User: How does this minibinder sit on its target, a bacterial carboxymuconolactone decarboxylase family protein?

Target: MAYIYLPDIDKVDEATKRQFDMTKSLTGEIGETVRILATRPDILSMTNKMVNTLLVPQTELDYETKELIAIAVSLENGCTMCAGEHERIASMLGIDAEKVDKIKQGIDAMDLPRHKKDLLKFCIKSAKNSYKVMKKDLDQLRDEGYTDSQLVEAVAIVGYFNYINTVVNALGAGKDI

Starting binder: MSRRRERRQRRLFRRLRRAARKFARAYRRTNPEEGLAAVFGPRAAESTELIELLKGAKSAEEAKFAFILYFLWQIL

Predicted structure:
């Protein structure tokens, strides 16, 4: 049970209700993270827009890369619920479960090309120590073939997971269940 | 995670996987409205944001992934 009281599902705003009704018709329920955010429908709306921009569509970064960033940042932030959920998402997308499991042993242990390992290390640095990022860090990634718009996307995903990891941990999503 | 929560989550993911396959079968010709209608019926036309997201997919398989991710966010 979350650390805050969740709104009555029938008393949310019209846009949120449409979102919830469609999901409930498929699954029979709504997740606690979304229900927490629904106490502020404006914040839920902004969160939905970030998810629907960065994670849901095919973007310039492939789904594997985006889910690996999600998992790595979530582990680094101590959001084991988020990390576990994104491991399951990776499985549903057909991403190698052994590859995902190795992330817990450290990025260097992963069976990935050097450029992807370097991107993930950069994402962890950005998540925890963004003020220590220097131009040369981005120059290295550009030399490995990442475009500026891919690097912006990667950092935006890092920021999103810092945000959502905080929401989940601080407001107790998935606790007592 | 409790065993009860694990079983619930597996059931939810199975339902989503089934719906995504049904969507993808009806989607065959890059028509997200037809795919959504197969799952949700005629009210699918009200989901203009989801329709626009799915129109960016280059194949039924990519559309299936977007469908899965769109609804997975809602159950986390």
């Amino acid at each position: 049970m979350a650390y805050i009281y969740l709104p009555d599902i029938d008393k949310v705003d019209e846009a949120t209700k449409r979102q919830f009704d469609m999901t409930k018709s498929l699954t029979g329920e709504i997740g606690e993270t979304v229900r927490i955010l629904a106490t502020r429908p404006d914040i839920l709306s902004m969160t939905n827009k970030m998810v629907n921009t960065l994670l849901v569509p095919q973007t310039e970064l492939d789904y594997e890369t985006k889910e690996l960033i999600a998992i790595a940042v979530s582990l680094e932030n101590g959001c084991t619920m988020c990390a576990g959920e994104h491991e399951r998402i990776a499985s549903m997308l057909g991403i190698d479960a052994e590859k995902v499991d190795k992330i817990k042993q450290g990025i260097d242990a992963m069976d990935l090309p050097r450029h992807k390992k370097d991107l993930l290390k950069f994402c962890i640095k950005s998540a925890k120590n963004s003020y220590k990022v220097m131009k040369k860090d981005l120059d290295q990634l550009r030399d490995e073939g990442y475009t500026d718009s891919q690097l912006v996307e990667a950092v935006a995903i890092v920021g999103y997971f810092n945000y959502i990891n905080t929401v989940v941990n601080a407001l107790g999503a998935g606790k007592d269940i | 995670m409790s065993r009860r929560r694990e079983r619930r989550q597996r059931r939810l993911f199975r339902r989503l996987r089934r719906a995504a396959r049904k969507f993808a079968r009806a989607y065959r010709r890059t028509n997200p409205e037809e795919g959504l209608a197969a799952v949700f019926g005629p009210r699918a036309a009200e989901s203009t944001e989801l329709i626009e997201l799915l129109k960016g997919a280059k194949s039924a398989e990519e559309a299936k992934f977007a469908f899965i991710l769109y609804f997975l966010w809602q159950i986390l």

Model: Mainly through its first and fifth helices. On helix 5, W73 nestles among target T33, V34, L37, T47, V51 and I164 and hydrogen bonds to N48, while binder F67 and F71 cover target L26. Helix 1 adds polar links, including a salt bridge from R8 to target E29. All structures and binding effects here are computed, not measured.

User: What happens with L12R and L50F?

Model: The pair is predicted to be neutral, so the start remains the running best. On helix 1, R12 keeps leucine's contacts with target T27 and E29 and adds a salt bridge to E29, though binder R8 loses its packing there. On helix 4, L50 only grazes target M22, and F50 finds no lasting partner.

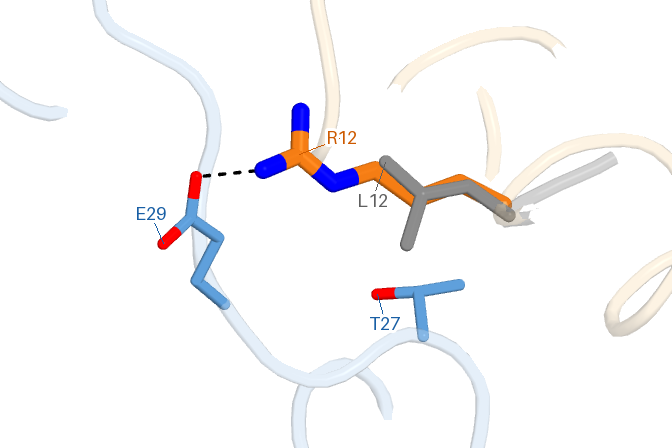
L12R beside target T27 and E29, with the old side chain gray, the new one orange and target residues blue. The close-ups each come from a single predicted structure, whose polar contacts are dashed; the description keeps to bonds found in a majority of the models.

User: And A66I?

Model: Predicted affinity is higher, and this variant becomes the running best. Alanine on helix 5 touches target V56, while isoleucine reaches P57 as well. The larger, branched side chain probably fills out this nonpolar patch. Binder L76 also gains backbone hydrogen bonds with target E32 and T33.

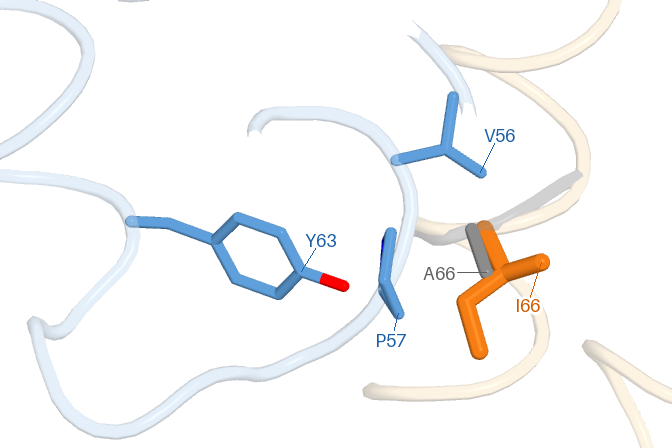
A66I with target V56, P57 and Y63.

User: With I66 in place, what does L76Y do?

Model: Predicted affinity is essentially unchanged, so L76 stays. This terminal leucine rests against target E85. Tyrosine also reaches T33, M81, C82 and H86, hydrogen bonding to H86, but gives up the backbone bond to target E32. Gains and losses may cancel.

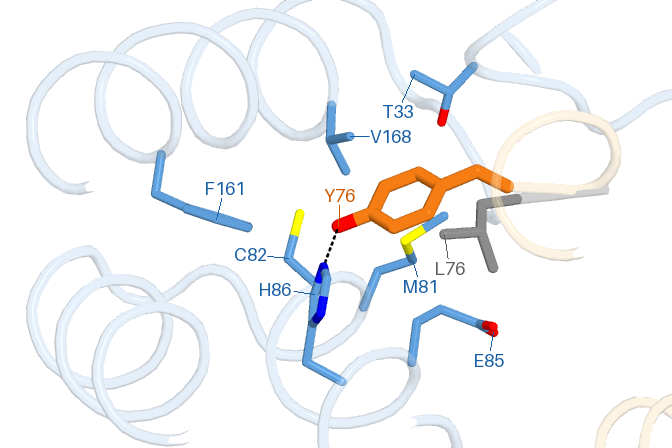
L76Y among target T33, M81, C82, E85 and H86.

User: How about L53E?

Model: The modelled interaction gets weaker, and the swap is dropped. Leucine on helix 4 lies against target N52 and P57, which glutamate hardly reaches. Lost packing may matter, along with the cost of placing a charge beside a largely nonpolar patch.

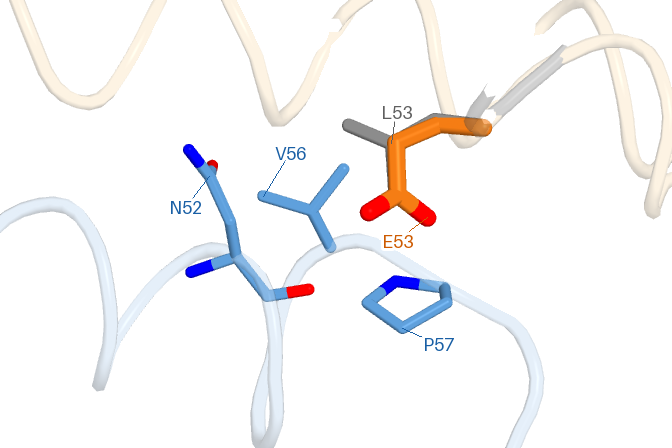
L53E near target N52, V56 and P57.

User: What about L50A with F71I?

Model: Together they are expected to reduce affinity, so neither is kept. Position 50 has no persistent contact before or after. On helix 5, F71 spans target M22, T23 and L26, whereas isoleucine holds only L26, and binder F67 loses its own contact with L26. The missing ring is the likelier cause, although the swaps are not separated.

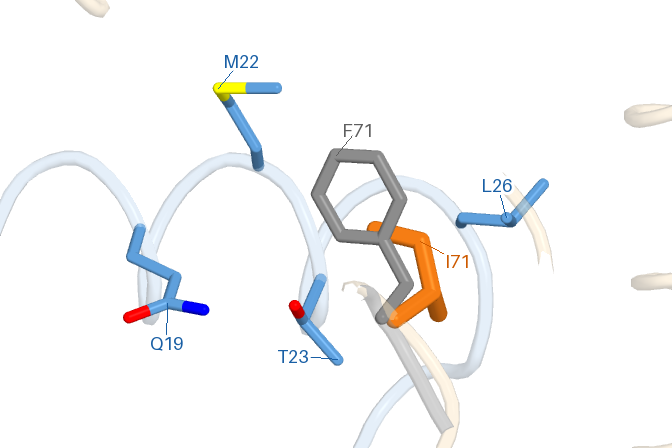
F71I with target Q19, M22, T23 and L26.

User: How do L53A and L69I fare?

Model: The modelled interaction holds roughly steady, leaving the running best unchanged. A53 gives up target N52 and P57, while I69 on helix 5 keeps target V56 and Y63 and adds L55 and L93. That extra nonpolar packing may offset the loss, or alanine may simply be easier to accommodate than glutamate.

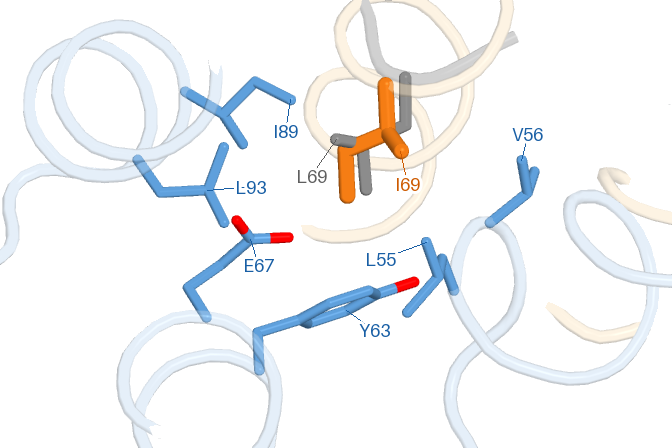
L69I among target L55, V56, Y63 and L93.

User: What does E46D do?

Model: It is predicted to be neutral and is not carried forward. Both acidic side chains on helix 3 touch target R18, so shortening this one by a carbon seems to matter little.

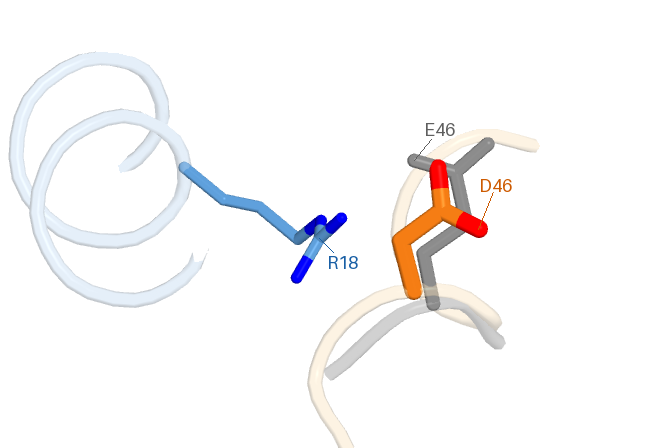
E46D beside target R18.

User: And Y70N?

Model: Little change in affinity is expected, and Y70 stays. Tyrosine on helix 5 leans on target N52, while the smaller asparagine only skims target V56. Binder L53 also loses target P57. The contacts do not explain why these losses are tolerated.

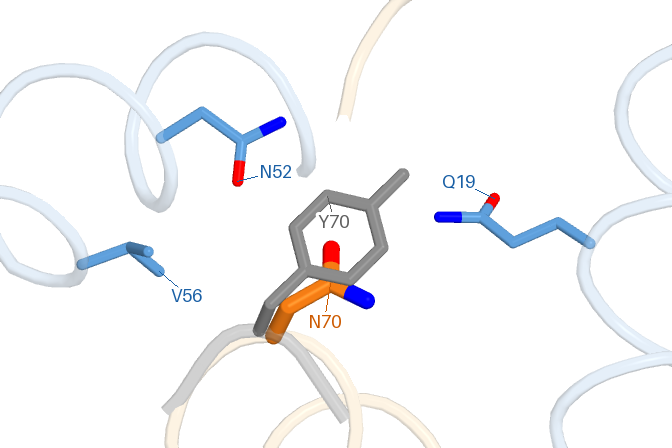
Y70N near target Q19, N52 and V56.

User: What comes of F67D plus W73Q?

Model: Predicted affinity is far lower, and both helix 5 swaps are discarded. D67 loses phenylalanine's contact with target L26. Q73 retains only target V51 from tryptophan's pocket and loses the hydrogen bond to N48. Smaller polar side chains probably leave these hydrophobic surfaces poorly covered, though each swap's share is unknown.

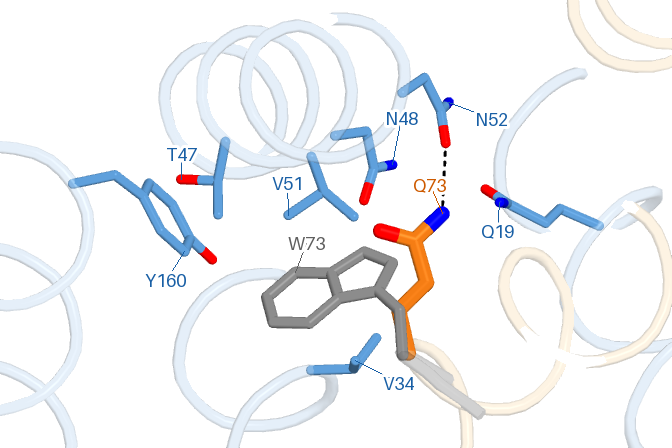
W73Q among target V34, T47, N48 and V51.

User: What about L53Y and E62K?

Model: The modelled interaction gets much weaker, so the running best stands. Y53 keeps target N52 but loses P57, and binder E49 loses its hydrogen bond to N52. On helix 5, K62 keeps target Q58 and adds Y63. An awkward ring or the charge reversal could be responsible, but these modest contact changes do not account for so large a drop.

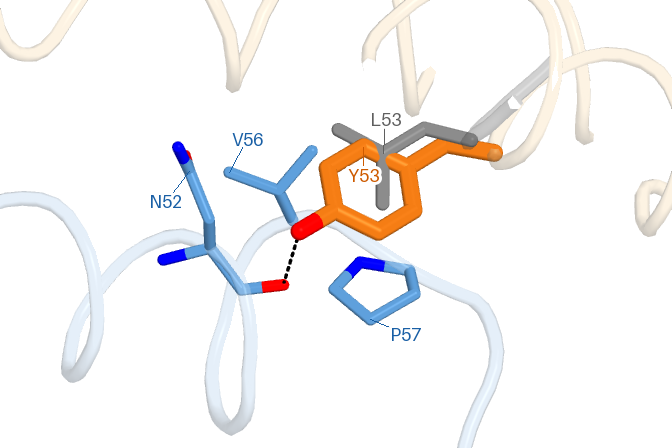
L53Y with target N52, V56 and P57.

User: How does a variant with R5Y and E49S compare?

Model: It is expected to enhance affinity, and both swaps join I66 in the running best. On helix 1, R5 touches target G174, whereas Y5 lies against target E85 and I177 and hydrogen bonds to E85. Binder E6 also gains a salt bridge to target R88. On helix 4, S49 gives up glutamate's hydrogen bond and packing with target N52. Tyrosine's combination of ring and hydroxyl is a plausible reason, but neither swap is seen alone.

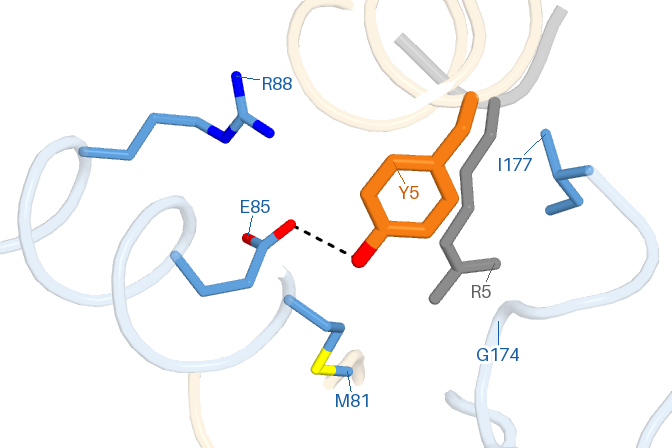
R5Y near target E85, R88, G174 and I177.

User: From there, what do S47L and L72A do?

Model: They are predicted to be beneficial, and both enter the running best. Loop residue 47 touches target M22 either way, though leucine offers methionine more nonpolar surface. On helix 5, A72 keeps target I89 but releases M92. Meanwhile binder L16, A19 and R43 gain contacts with target M92, L26 and M22, respectively. The smaller alanine may let helix 1 settle closer, but the credit belongs to the pair.

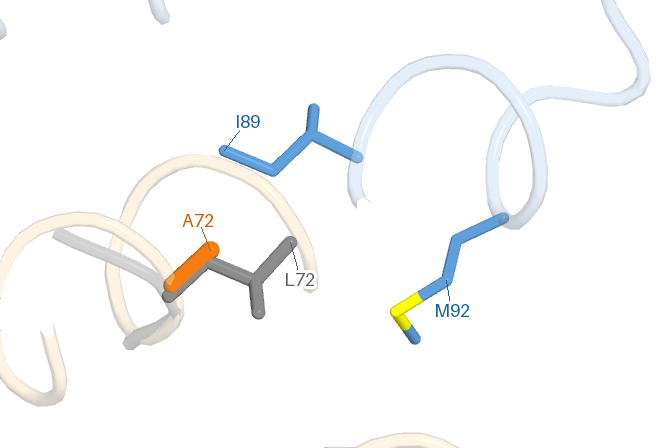
L72A beside target I89 and M92.

User: And Q9R with L76Q?

Model: Predicted affinity stays about level, so neither is adopted. On helix 1, R9 turns a hydrogen bond with target E85 into a salt bridge, but sits near the like charge of target R88, and binder Y5 loses its hold on E85. Q76 trades target E85 and I89 for M81, keeping its backbone bonds to T33 but not E32. These exchanges may balance out.

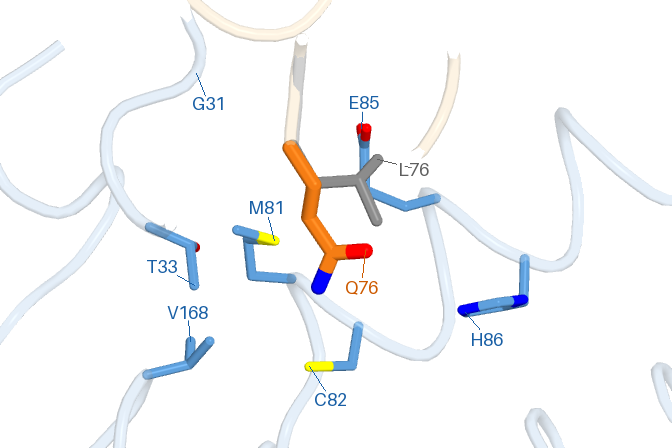
L76Q among target T33, M81 and E85.

User: What is the effect of Y5H and F71I?

Model: This combination is predicted to be deleterious and is set aside. H5 touches target M81 and G174 but lacks tyrosine's hydrogen bond to E85, which binder Q9 also loses. I71 keeps target L26 but loses T23, and binder F67 again parts from L26. Both variants containing F71I have lower predicted affinity, which casts suspicion on it without isolating it.

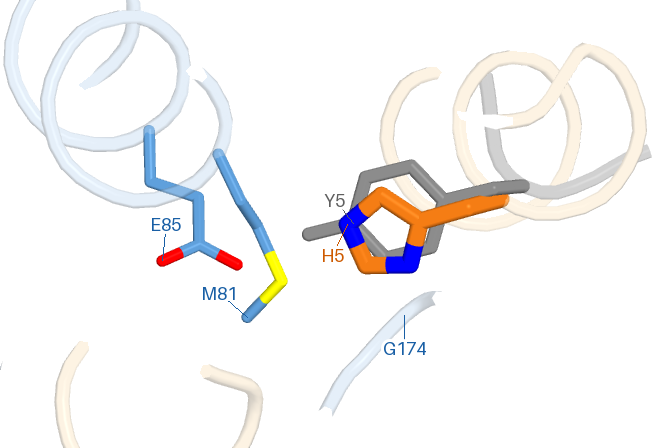
Y5H with target M81, E85 and G174.

User: How about E46V and I68F?

Model: The modelled interaction is about as strong as before, and the running best is retained. Position 46 is at the fringe, brushing target M22 with either side chain. On helix 5, F68 adds target I89 to isoleucine's contact with M92, but binder L16 and A19 lose target M92 and L26. The ring may just redistribute the packing.

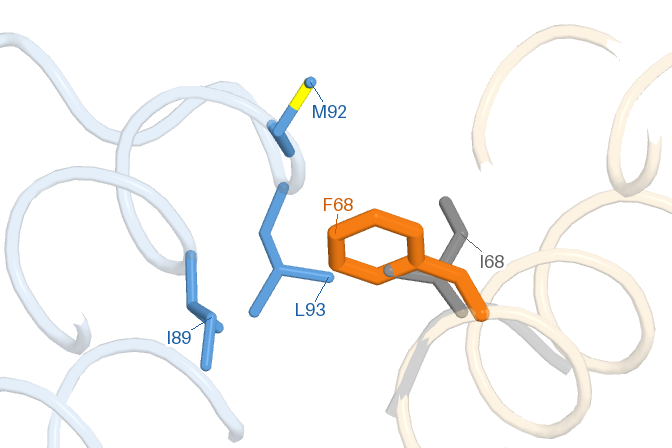
I68F beside target I89, M92 and L93.

User: Which design is best overall?

Model: The one carrying R5Y, S47L, E49S, A66I and L72A. Its predicted affinity is far higher than the start's, and its interface is modelled with confidence.

Final binder: MSRRYERRQRRLFRRLRRAARKFARAYRRTNPEEGLAAVFGPRAAELTSLIELLKGAKSAEEAKFIFILYFAWQIL

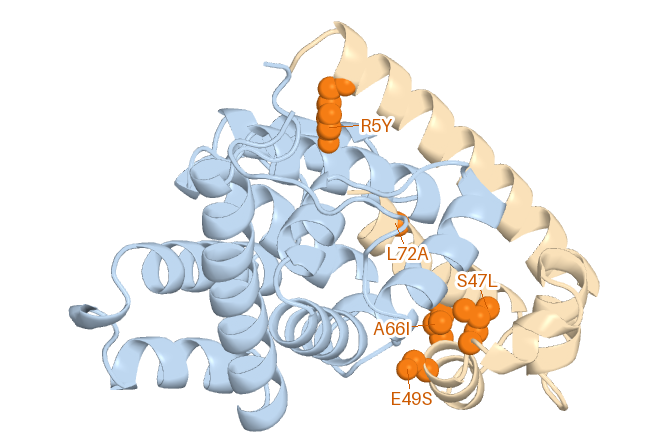
The whole final complex, with the target pale blue, the binder pale orange and side chains that differ from the start as orange spheres.

User: What does this target want from a binder?

Model: The predictions favor a hydrophobic face on helix 5: W73 in the pocket around target V34 and V51, aromatic F67 and F71 over target L26, and I66 against target V56, supported by L53 from helix 4. Of the retained swaps, only A66I shows a predicted benefit on its own. In paired swaps, the predictions also favor Y5, bonded to target E85, together with S49, and a nonpolar L47 at target M22 together with a small A72 at target I89.

Polar links surround this core, with binder E6 and R8 pairing with target R88 and E29, and the binder's terminal backbone bonding to target T33. Binder positions 46, 70 and 76 tolerate the alternatives tried, and extra contacts alone do not guarantee higher predicted affinity.

The predictions argue against glutamate at binder position 53, against combining L53Y with E62K, against replacing both F67 and W73 with polar residues, and probably against removing the ring of F71.